Antibody Fv substitutions against the putative alpha-neurotoxin RjAa16

Target, RjAa16 from Rhopalurus junceus: KEGYPVDWGNCKYECMSDAYCKDLCVDRKAKSGYCYKLNWFCYCEGLPDDSPIKTNGHCRPGGRRK

Starting Fv, with the heavy chain (HC) and light chain (LC) each numbered sequentially: VH: EVQLVQSGAEVKKPGSSVKVSCKASGYTFTDYIMNWVRQAPGQGLEWMGEIDPEDGETFYAQKFQGRVTITADKSTSTAYMELSSLRSEDTAVYYCARDLDEDGDLLFFAYWGQGTTVTVSS VL: DIQMTQSPSSLSASVGDRVTITCRISENVRMQLAWYQQKPGKAPKLLIYAAEILEDGVPSRFSGSGSGTDFTLTISSLQPEDFATYYCQHGYRYPLTFGQGTKLEIK

Modelled complex:
């Protein structure tokens, strides 16, 4: 599956480069990933079906946001 | 069309409280975080805090912690900001402002209320 | 708190001028920066979010650039309706903060 990977607070990963997102996505067992330039969040392709991705719900303060 | 309509101007004495309302329409109220931002006369913008209307969770700027209470009423799609122990320095225009996206990941304000002038004078 | 300093604090310019406003930030906010326009008596209007993405309905003469700690708003050919105060705002972490504003006046 594909989508925005999320942390334990349901927050997407901010990015500035494709290399960062590619490493993140591969660490999550995806086939590939990139930094989506229309919002600057990492997007993964080919994730395992049970991998958490953004669906509904808000990013909770205290996740990746400091 | 998204609209945020705020309550009318208020004149208050020092030491009292003010409660400003912000009625939302044109979108699903519980899908977006609502923020409060104020602007003193001739000054810049100051973020006060936010609420997630779905569960009522709030976050306040430390400067206002203990004096500000932000609430939301899902049944009327209305957010409220109450500021207590008012001082002359609290004279400002108070805005409600909705987050840009429904994910809570982009902390930017796409829609603003018209503003509510609160004047604190003795 | 993240400190945000705009330069200049005010400027005068003529219709047709190219105008550049900068925002310096006390820490790396990545791409999480917005620019707002505010006219007297009105609420701010979002122009640009995520450093360089133009909000729907905003004229293409507005553009944003930069990353990390240094960001720029550019108006390529100033129009009469562009005389306003401009604010930057980070969306990186709480508390959210704004720059002090840049007042753009007609020369």
């Amino acid at each position: 599956k594909e989508g925005y990977p999320v942390d334990w607070g349901n927050c997407k990963y901010e990015c500035m480069s494709d290399a960062y997102c590619k490493d993140l996505c591969v660490d999550r067992k995806a086939k590939s990933g990139y930094c989506y330039k229309l919002n600057w969040f990492c997007y993964c392709e080919g994730l395992p079906d049970d991998s958490p991705i953004k669906t509904n719900g808000h990013c909770r303060p205290g996740g990746r946001r400091k | 069309e998204v609209q945020l309509v705020q309550s009318g101007a208020e004149v208050k004495k020092p030491g009292s409280s003010v409660k400003v309302s912000c009625k939302a329409s044109g979108y699903t109220f519980t899908d977006y975080i609502m923020n409060w931002v104020r602007q003193a006369p001739g000054q810049g913008l100051e973020w006060m805090g936010e609420i997630d209307p779905e569960d009522g969770e709030t976050f306040y700027a430390q400067k206002f912690q203990g004096r500000v209470t932000i609430t939301a009423d899902k049944s009327t799609s209305t957010a409220y900001m109450e500021l207590s122990s008012l001082r002359s320095e609290d004279t400002a225009v108070y805005y409600c402002a909705r987050d840009l996206d429904e994910d809570g990941d982009l902390l930017f304000f796409a829609y603003w209320g018209q503003g509510t002038t609160v004047t604190v004078s003795s | 708190d993240i400190q945000m300093t705009q330069s200049p604090s005010s400027l005068s310019a003529s219709v047709g001028d190219r105008v550049t406003i900068t925002c310096r930030i006390s820490e790396n906010v990545r791409m999480q920066l917005a620019w707002y326009q505010q006219k007297p008596g009105k609420a701010p209007k979002l122009l640009i979010y995520a450093a360089e993405i133009l909000e729907d309905g905003v004229p293409s003469r507005f553009s944003g650039s930069g990353s990390g700690t240094d960001f720029t708003l550019t108006i390529s050919s100033l129009q009469p309706e562009d005389f306003a105060t401009y604010y930057c705002q980070h969306g990186y972490r709480y508390p959210l903060t704004f720059g002090q504003g840049t007042k753009l006046e007609i020369k």

Nothing here was measured: the structures were predicted, and each outcome came from comparing modelled interfaces.

1. HC D103Y was computed to be strongly unfavorable relative to the starting design. In CDR-H3, Asp103 had formed a salt bridge with target Lys12, lain against target Lys54 and hydrogen bonded to it through backbone, and made a backbone-to-backbone hydrogen bond with target Cys59. The mutant could not be placed reliably, so its contacts are unknown. A small acid suits a site between lysines, and a bulky neutral ring probably sacrificed both charge pairing and fit. The starting design remained the running best.

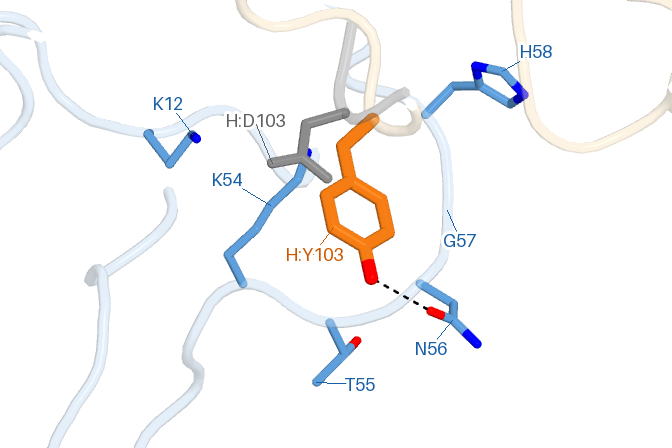
HC D103Y near target Lys12, Lys54 and His58, with the old side chain in gray, the new one in orange and target residues in blue. Each close-up shows one of several predicted models, with close polar atoms joined by dashes; a bond that most other predictions lack is treated as absent in the text.

2. LC R30Y was computed to be favorable and became the running best. Arg30, in CDR-L1, had touched only target Met16, whereas tyrosine lay against Glu14, Cys15 and Met16. A flat ring can cover such a stretch with less loss of flexibility than arginine, which may explain the gain. It came despite the loss of a backbone hydrogen bond between LC Ala50 and target Trp40.

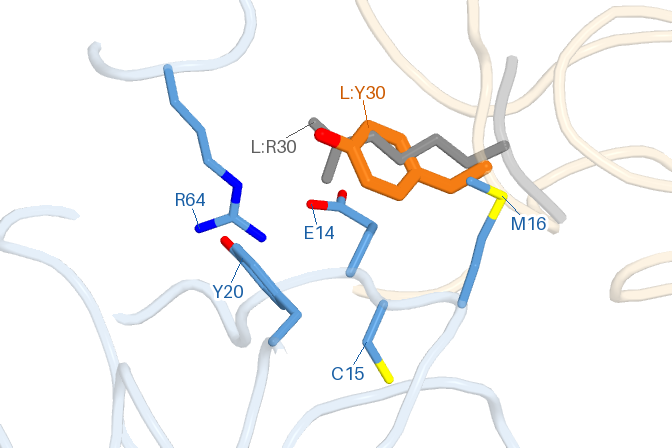
LC R30Y beside target Glu14, Cys15 and Met16.

3. For LC Y92N, the computed effect was neutral. The CDR-L3 tyrosine had rested against target Glu14. Asparagine hydrogen bonded to that residue instead and made a backbone hydrogen bond with target Arg65, while LC Gln32 gained a bond to the backbone of target Asn39. Exposed hydrogen bonds compete with water, so these may only have offset the lost ring contact. Tyr92 stayed.

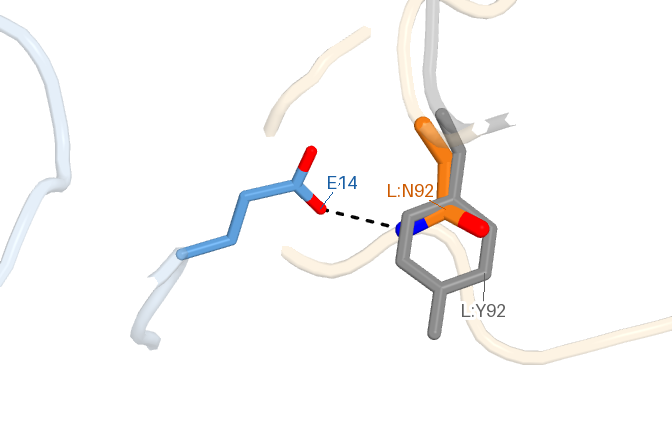
LC Y92N next to target Glu14.

4. Lengthening a CDR-H3 acid with HC D105E was computed to be highly unfavorable. Asp105 had sat against target Lys12 and Phe41, hydrogen bonded to the Lys12 backbone, formed a salt bridge with Lys54 and made a backbone hydrogen bond with Arg65. Glutamate kept all of this and also reached target Cys11 and Cys59, so the contacts did not explain the result. One possibility is that the extra methylene strained a closely fitted site. The substitution was dropped.

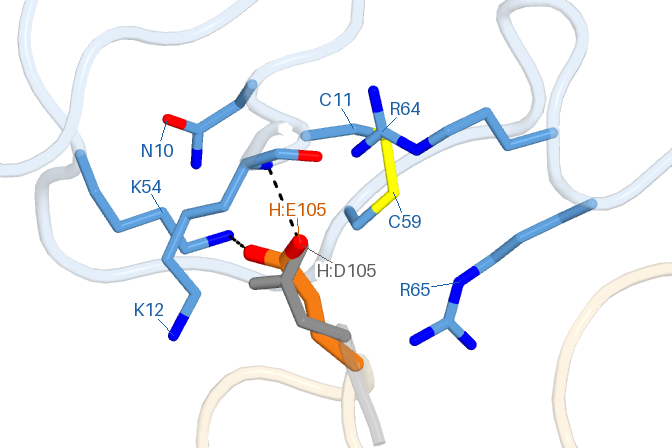
HC D105E among target Cys11, Lys12, Lys54, Cys59 and Arg65.

5. The mutant combining HC A110D and LC A50P was computed to be favorable, and both substitutions entered the running best. HC position 110, in CDR-H3, had no consistent target contact with either side chain. In CDR-L2, Ala50 had only grazed target Trp40, but proline nestled against Asn39 and Trp40. LC Gln32 also gained a hydrogen bond to the target Asn39 backbone, while LC Ile53 lost touch with target Leu38. Proline's compact ring plausibly fitted this surface well, though an indirect contribution from Asp110 could not be excluded.

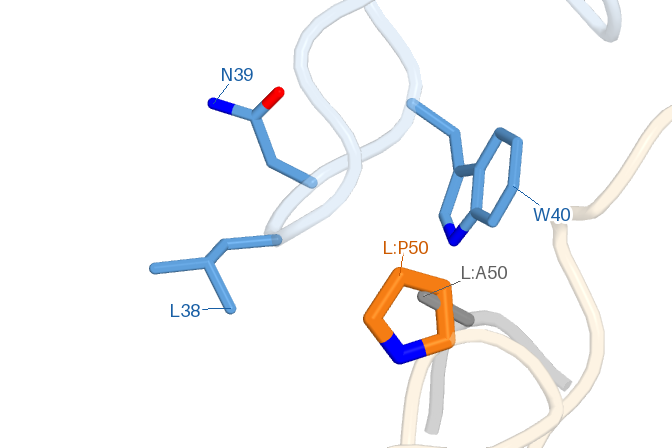
LC A50P facing target Leu38, Asn39 and Trp40.

6. Together, HC D52V, LC G91D and LC R93E were computed to be very unfavorable. In CDR-H2, valine still touched target His58 but lacked the aspartate's hydrogen bond to it and its salt bridge with target Arg60. In CDR-L3, Gly91 had brushed target Arg65, and its replacement put a negative charge close to target Glu14. Arg93 had been in marginal contact with target Arg65 and Lys66, and glutamate found no steady partner. The bond from LC Gln32 to target Asn39 also disappeared. Lost polar bonds and charge repulsion were both plausible causes, but could not be separated. None of the substitutions was kept.

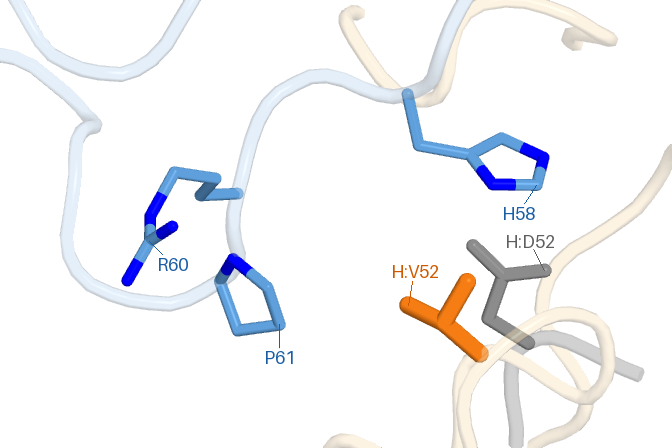
HC D52V near target His58, Arg60 and Pro61.

7. LC M31R, P50A and Y94I, made as one mutant, were computed to be markedly unfavorable. Arg31 in CDR-L1 met target Trp40 as methionine had, and Ile94 in CDR-L3 met target Pro61 as tyrosine had. Alanine at position 50 gave up proline's fit against target Asn39 and Trp40, leaving a glancing contact with Trp40. Hydrogen bonds from HC Asp105 to target Arg65 and from LC Gln32 to target Asn39 were lost too. A looser hold around Trp40 may have contributed, but no substitution could be blamed alone. The running best was unchanged.

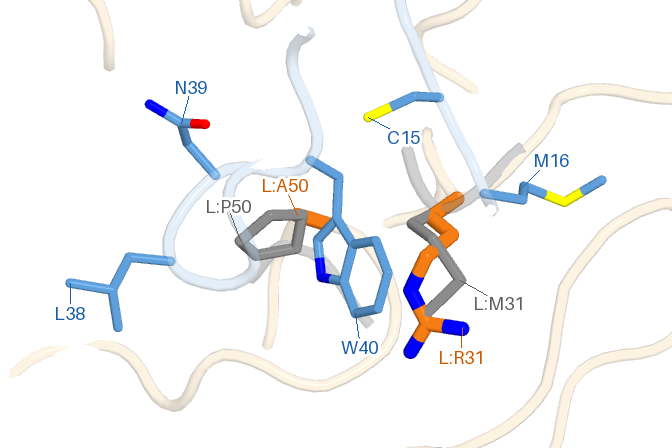
LC M31R and P50A around target Met16, Leu38, Asn39 and Trp40.

8. Pairing LC N28F with LC P50Y was computed to be strongly unfavorable, and neither was retained. Asn28, in CDR-L1, had only skimmed target Met16, while Pro50 had sat against target Asn39 and Trp40. The mutant gave no dependable model of the complex. Tyrosine may have been too large for the space proline filled, although the phenylalanine could also have mattered.

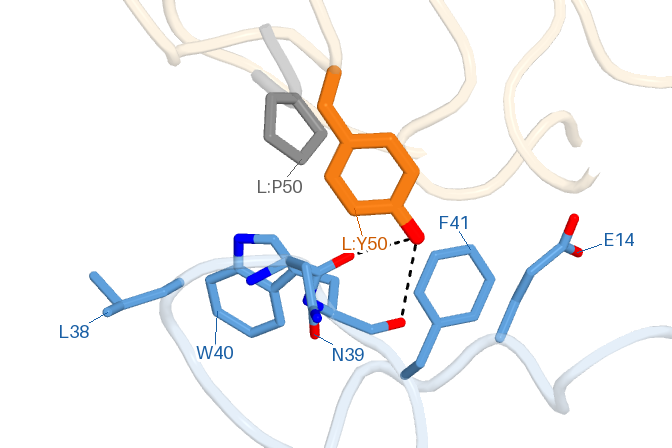
LC P50Y near target Leu38, Asn39, Trp40 and Phe41.

9. HC E102P made no appreciable computed difference. Glu102, in CDR-H3, had hydrogen bonded to target His58 through its backbone, and proline preserved that bond. Proline has no amide hydrogen to donate, which suggested that the carbonyl did the work and that the acidic side chain added little. Glu102 remained in the running best.

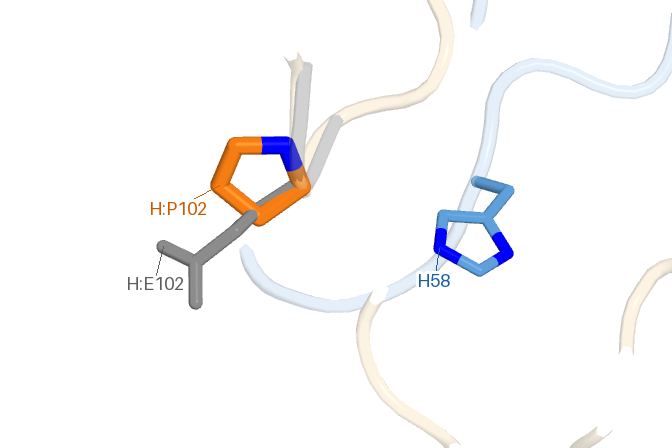
HC E102P beside target His58.

10. HC D55E was computed to be neither favorable nor unfavorable. The CDR-H2 aspartate had formed a salt bridge with target Arg60, whereas glutamate held no lasting contact. This bridge was apparently dispensable, perhaps because HC Asp52 and Glu57 also paired with that arginine. Asp55 was kept.

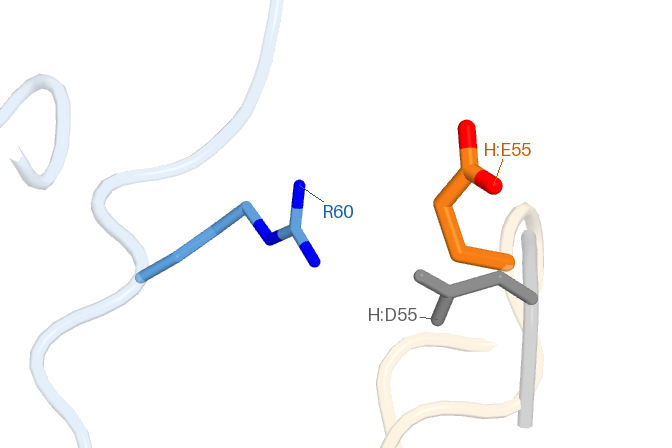
HC D55E next to target Arg60.

11. Removing a CDR-L1 side chain with LC Q32G was computed to be highly unfavorable. Gln32 had lain against target Glu14 and hydrogen bonded to the backbone of target Asn39, linking separate loops of the toxin. No trustworthy placement emerged for the mutant. Glycine probably left a gap and may also have loosened the CDR, so Gln32 stayed.

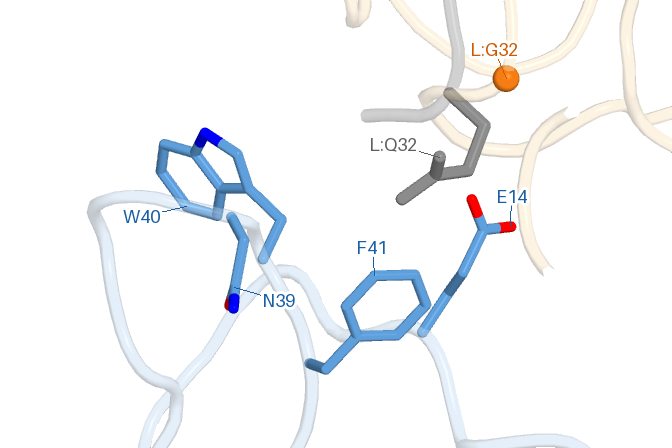
LC Q32G near target Glu14, Asn39, Trp40 and Phe41.

12. With HC F59L, the computed outcome was essentially unchanged. Phe59, in CDR-H2, had leaned on target Pro61, which the smaller leucine did not consistently reach. Elsewhere, LC Pro50 picked up contact with target Leu38, and HC Asp105 lost its backbone hydrogen bond with target Arg65. Either the ring contributed little or these shifts balanced out. The substitution was not carried forward.

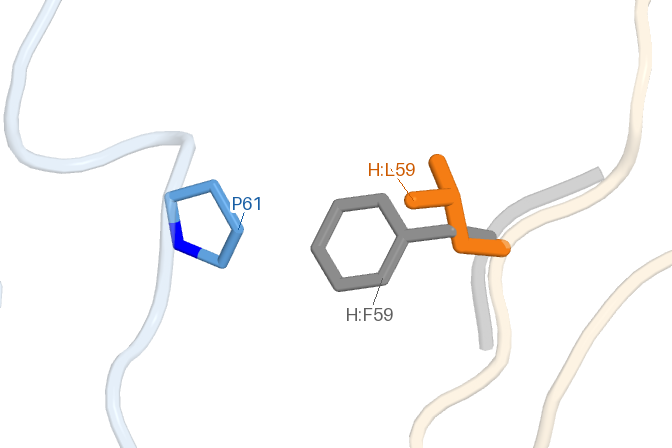
HC F59L beside target Pro61.

13. HC D31V was computed to be favorable, giving a new running best. Aspartate and valine at this CDR-H1 position made the same backbone hydrogen bond with target His58, so the contacts did not account for the gain. Shedding a charge with no salt-bridge partner, or a subtle change in loop shape, might have helped.

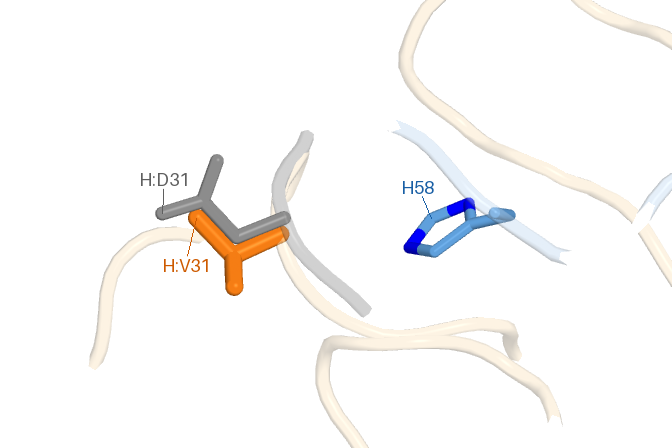
HC D31V near target His58.

14. LC P50W was computed to be severely unfavorable and was discarded. In the running best, Pro50 had fitted against target Leu38, Asn39 and Trp40, but the mutant yielded no reliable binding arrangement. This substitution was made alone, and it agreed with the earlier mutant containing tyrosine here. The likely reading was that the site had room for a compact ring but not a large aromatic.

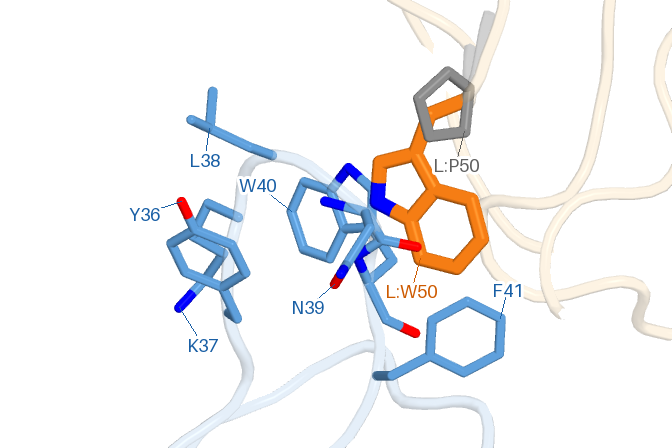
LC P50W laid onto the earlier design's pose, near target Leu38, Asn39, Trp40 and Phe41.

15. For HC Y32M with HC D105G, the computed effect was strongly unfavorable. Tyr32, in CDR-H1, had made only slight contact with target His58. Asp105 had engaged target Lys12, Phe41, Lys54 and Arg65, and glycine could supply neither its salt bridge nor its side-chain hydrogen bond. The complex could not be modelled with confidence. Losing Asp105 was the likelier cause, given how that position had responded to glutamate, but Y32M was never tested alone. Both were left out.

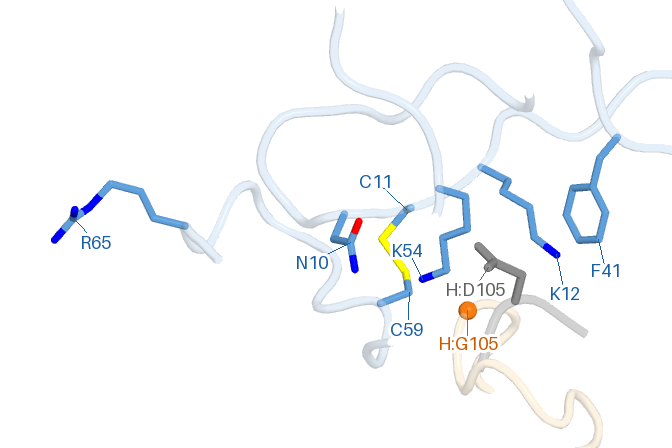
HC D105G among target Lys12, Phe41, Lys54 and Arg65.

16. The combination of HC D52H, LC Y92L and LC Y94H was computed to be favorable and became the running best. His52 gave up the aspartate's salt bridge but lay against, and hydrogen bonded to, both target His58 and Arg60. HC Glu57 lost its close packing with Arg60 while keeping its salt bridge. Leu92 maintained the contact with target Glu14, and His94 the one with target Pro61. Histidine offers both a flat face and polar nitrogens, which may have suited position 52, but the credit belonged to the set as a whole.

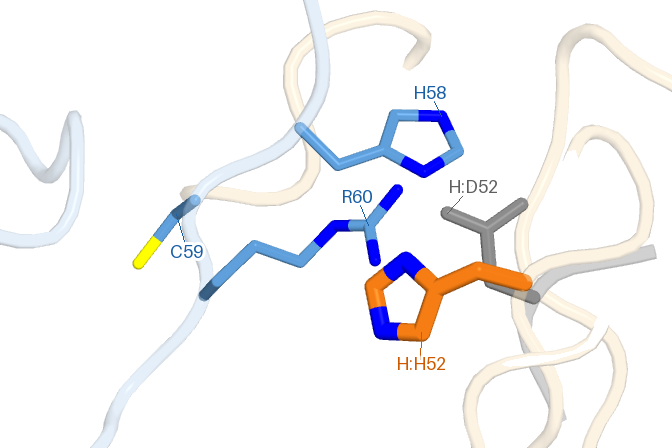
HC D52H beside target His58, Cys59 and Arg60.

That mutant was the overall best, carrying HC D31V, D52H and A110D with LC R30Y, A50P, Y92L and Y94H. Its interface was predicted with confidence and was computed to be far more favorable than the starting one.

Final design: VH: EVQLVQSGAEVKKPGSSVKVSCKASGYTFTVYIMNWVRQAPGQGLEWMGEIHPEDGETFYAQKFQGRVTITADKSTSTAYMELSSLRSEDTAVYYCARDLDEDGDLLFFDYWGQGTTVTVSS VL: DIQMTQSPSSLSASVGDRVTITCRISENVYMQLAWYQQKPGKAPKLLIYPAEILEDGVPSRFSGSGSGTDFTLTISSLQPEDFATYYCQHGLRHPLTFGQGTKLEIK

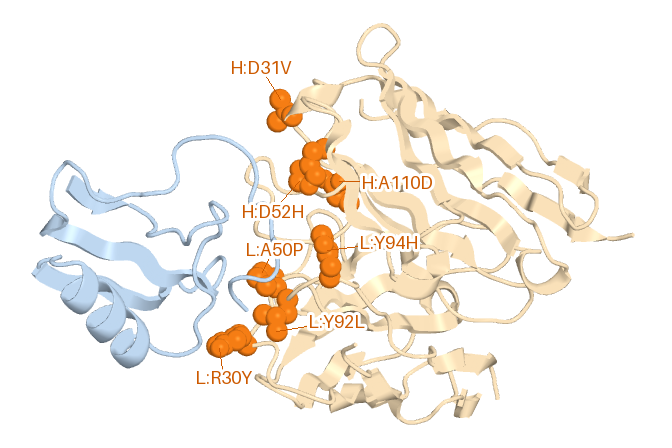
The whole final complex, with the target in pale blue, the binder in pale orange and side chains that differ from the start as orange spheres.

Against this target, the predictions favored aspartates at HC 103 and 105, facing target Lys12 and Lys54, with even glutamate disfavored at 105. On the LC, they favored tyrosine at 30 over target Glu14 to Met16, glutamine at 32 between target Glu14 and Asn39, and a compact residue at 50 against target Asn39 and Trp40, with proline in the best design. Around target His58 and Arg60, they favored valine at HC 31 and, judging only from combined mutants, a hydrogen-bonding side chain at HC 52 that need not be acidic. HC 55, 59 and 102 and LC 92 tolerated the replacements tried.

The predictions argued against large aromatics at HC 103 or LC 50, against glycine at LC 32 and, less certainly, against glycine at HC 105 or an acid at LC 91 near target Glu14. Extra contacts alone did not guarantee a better predicted interface.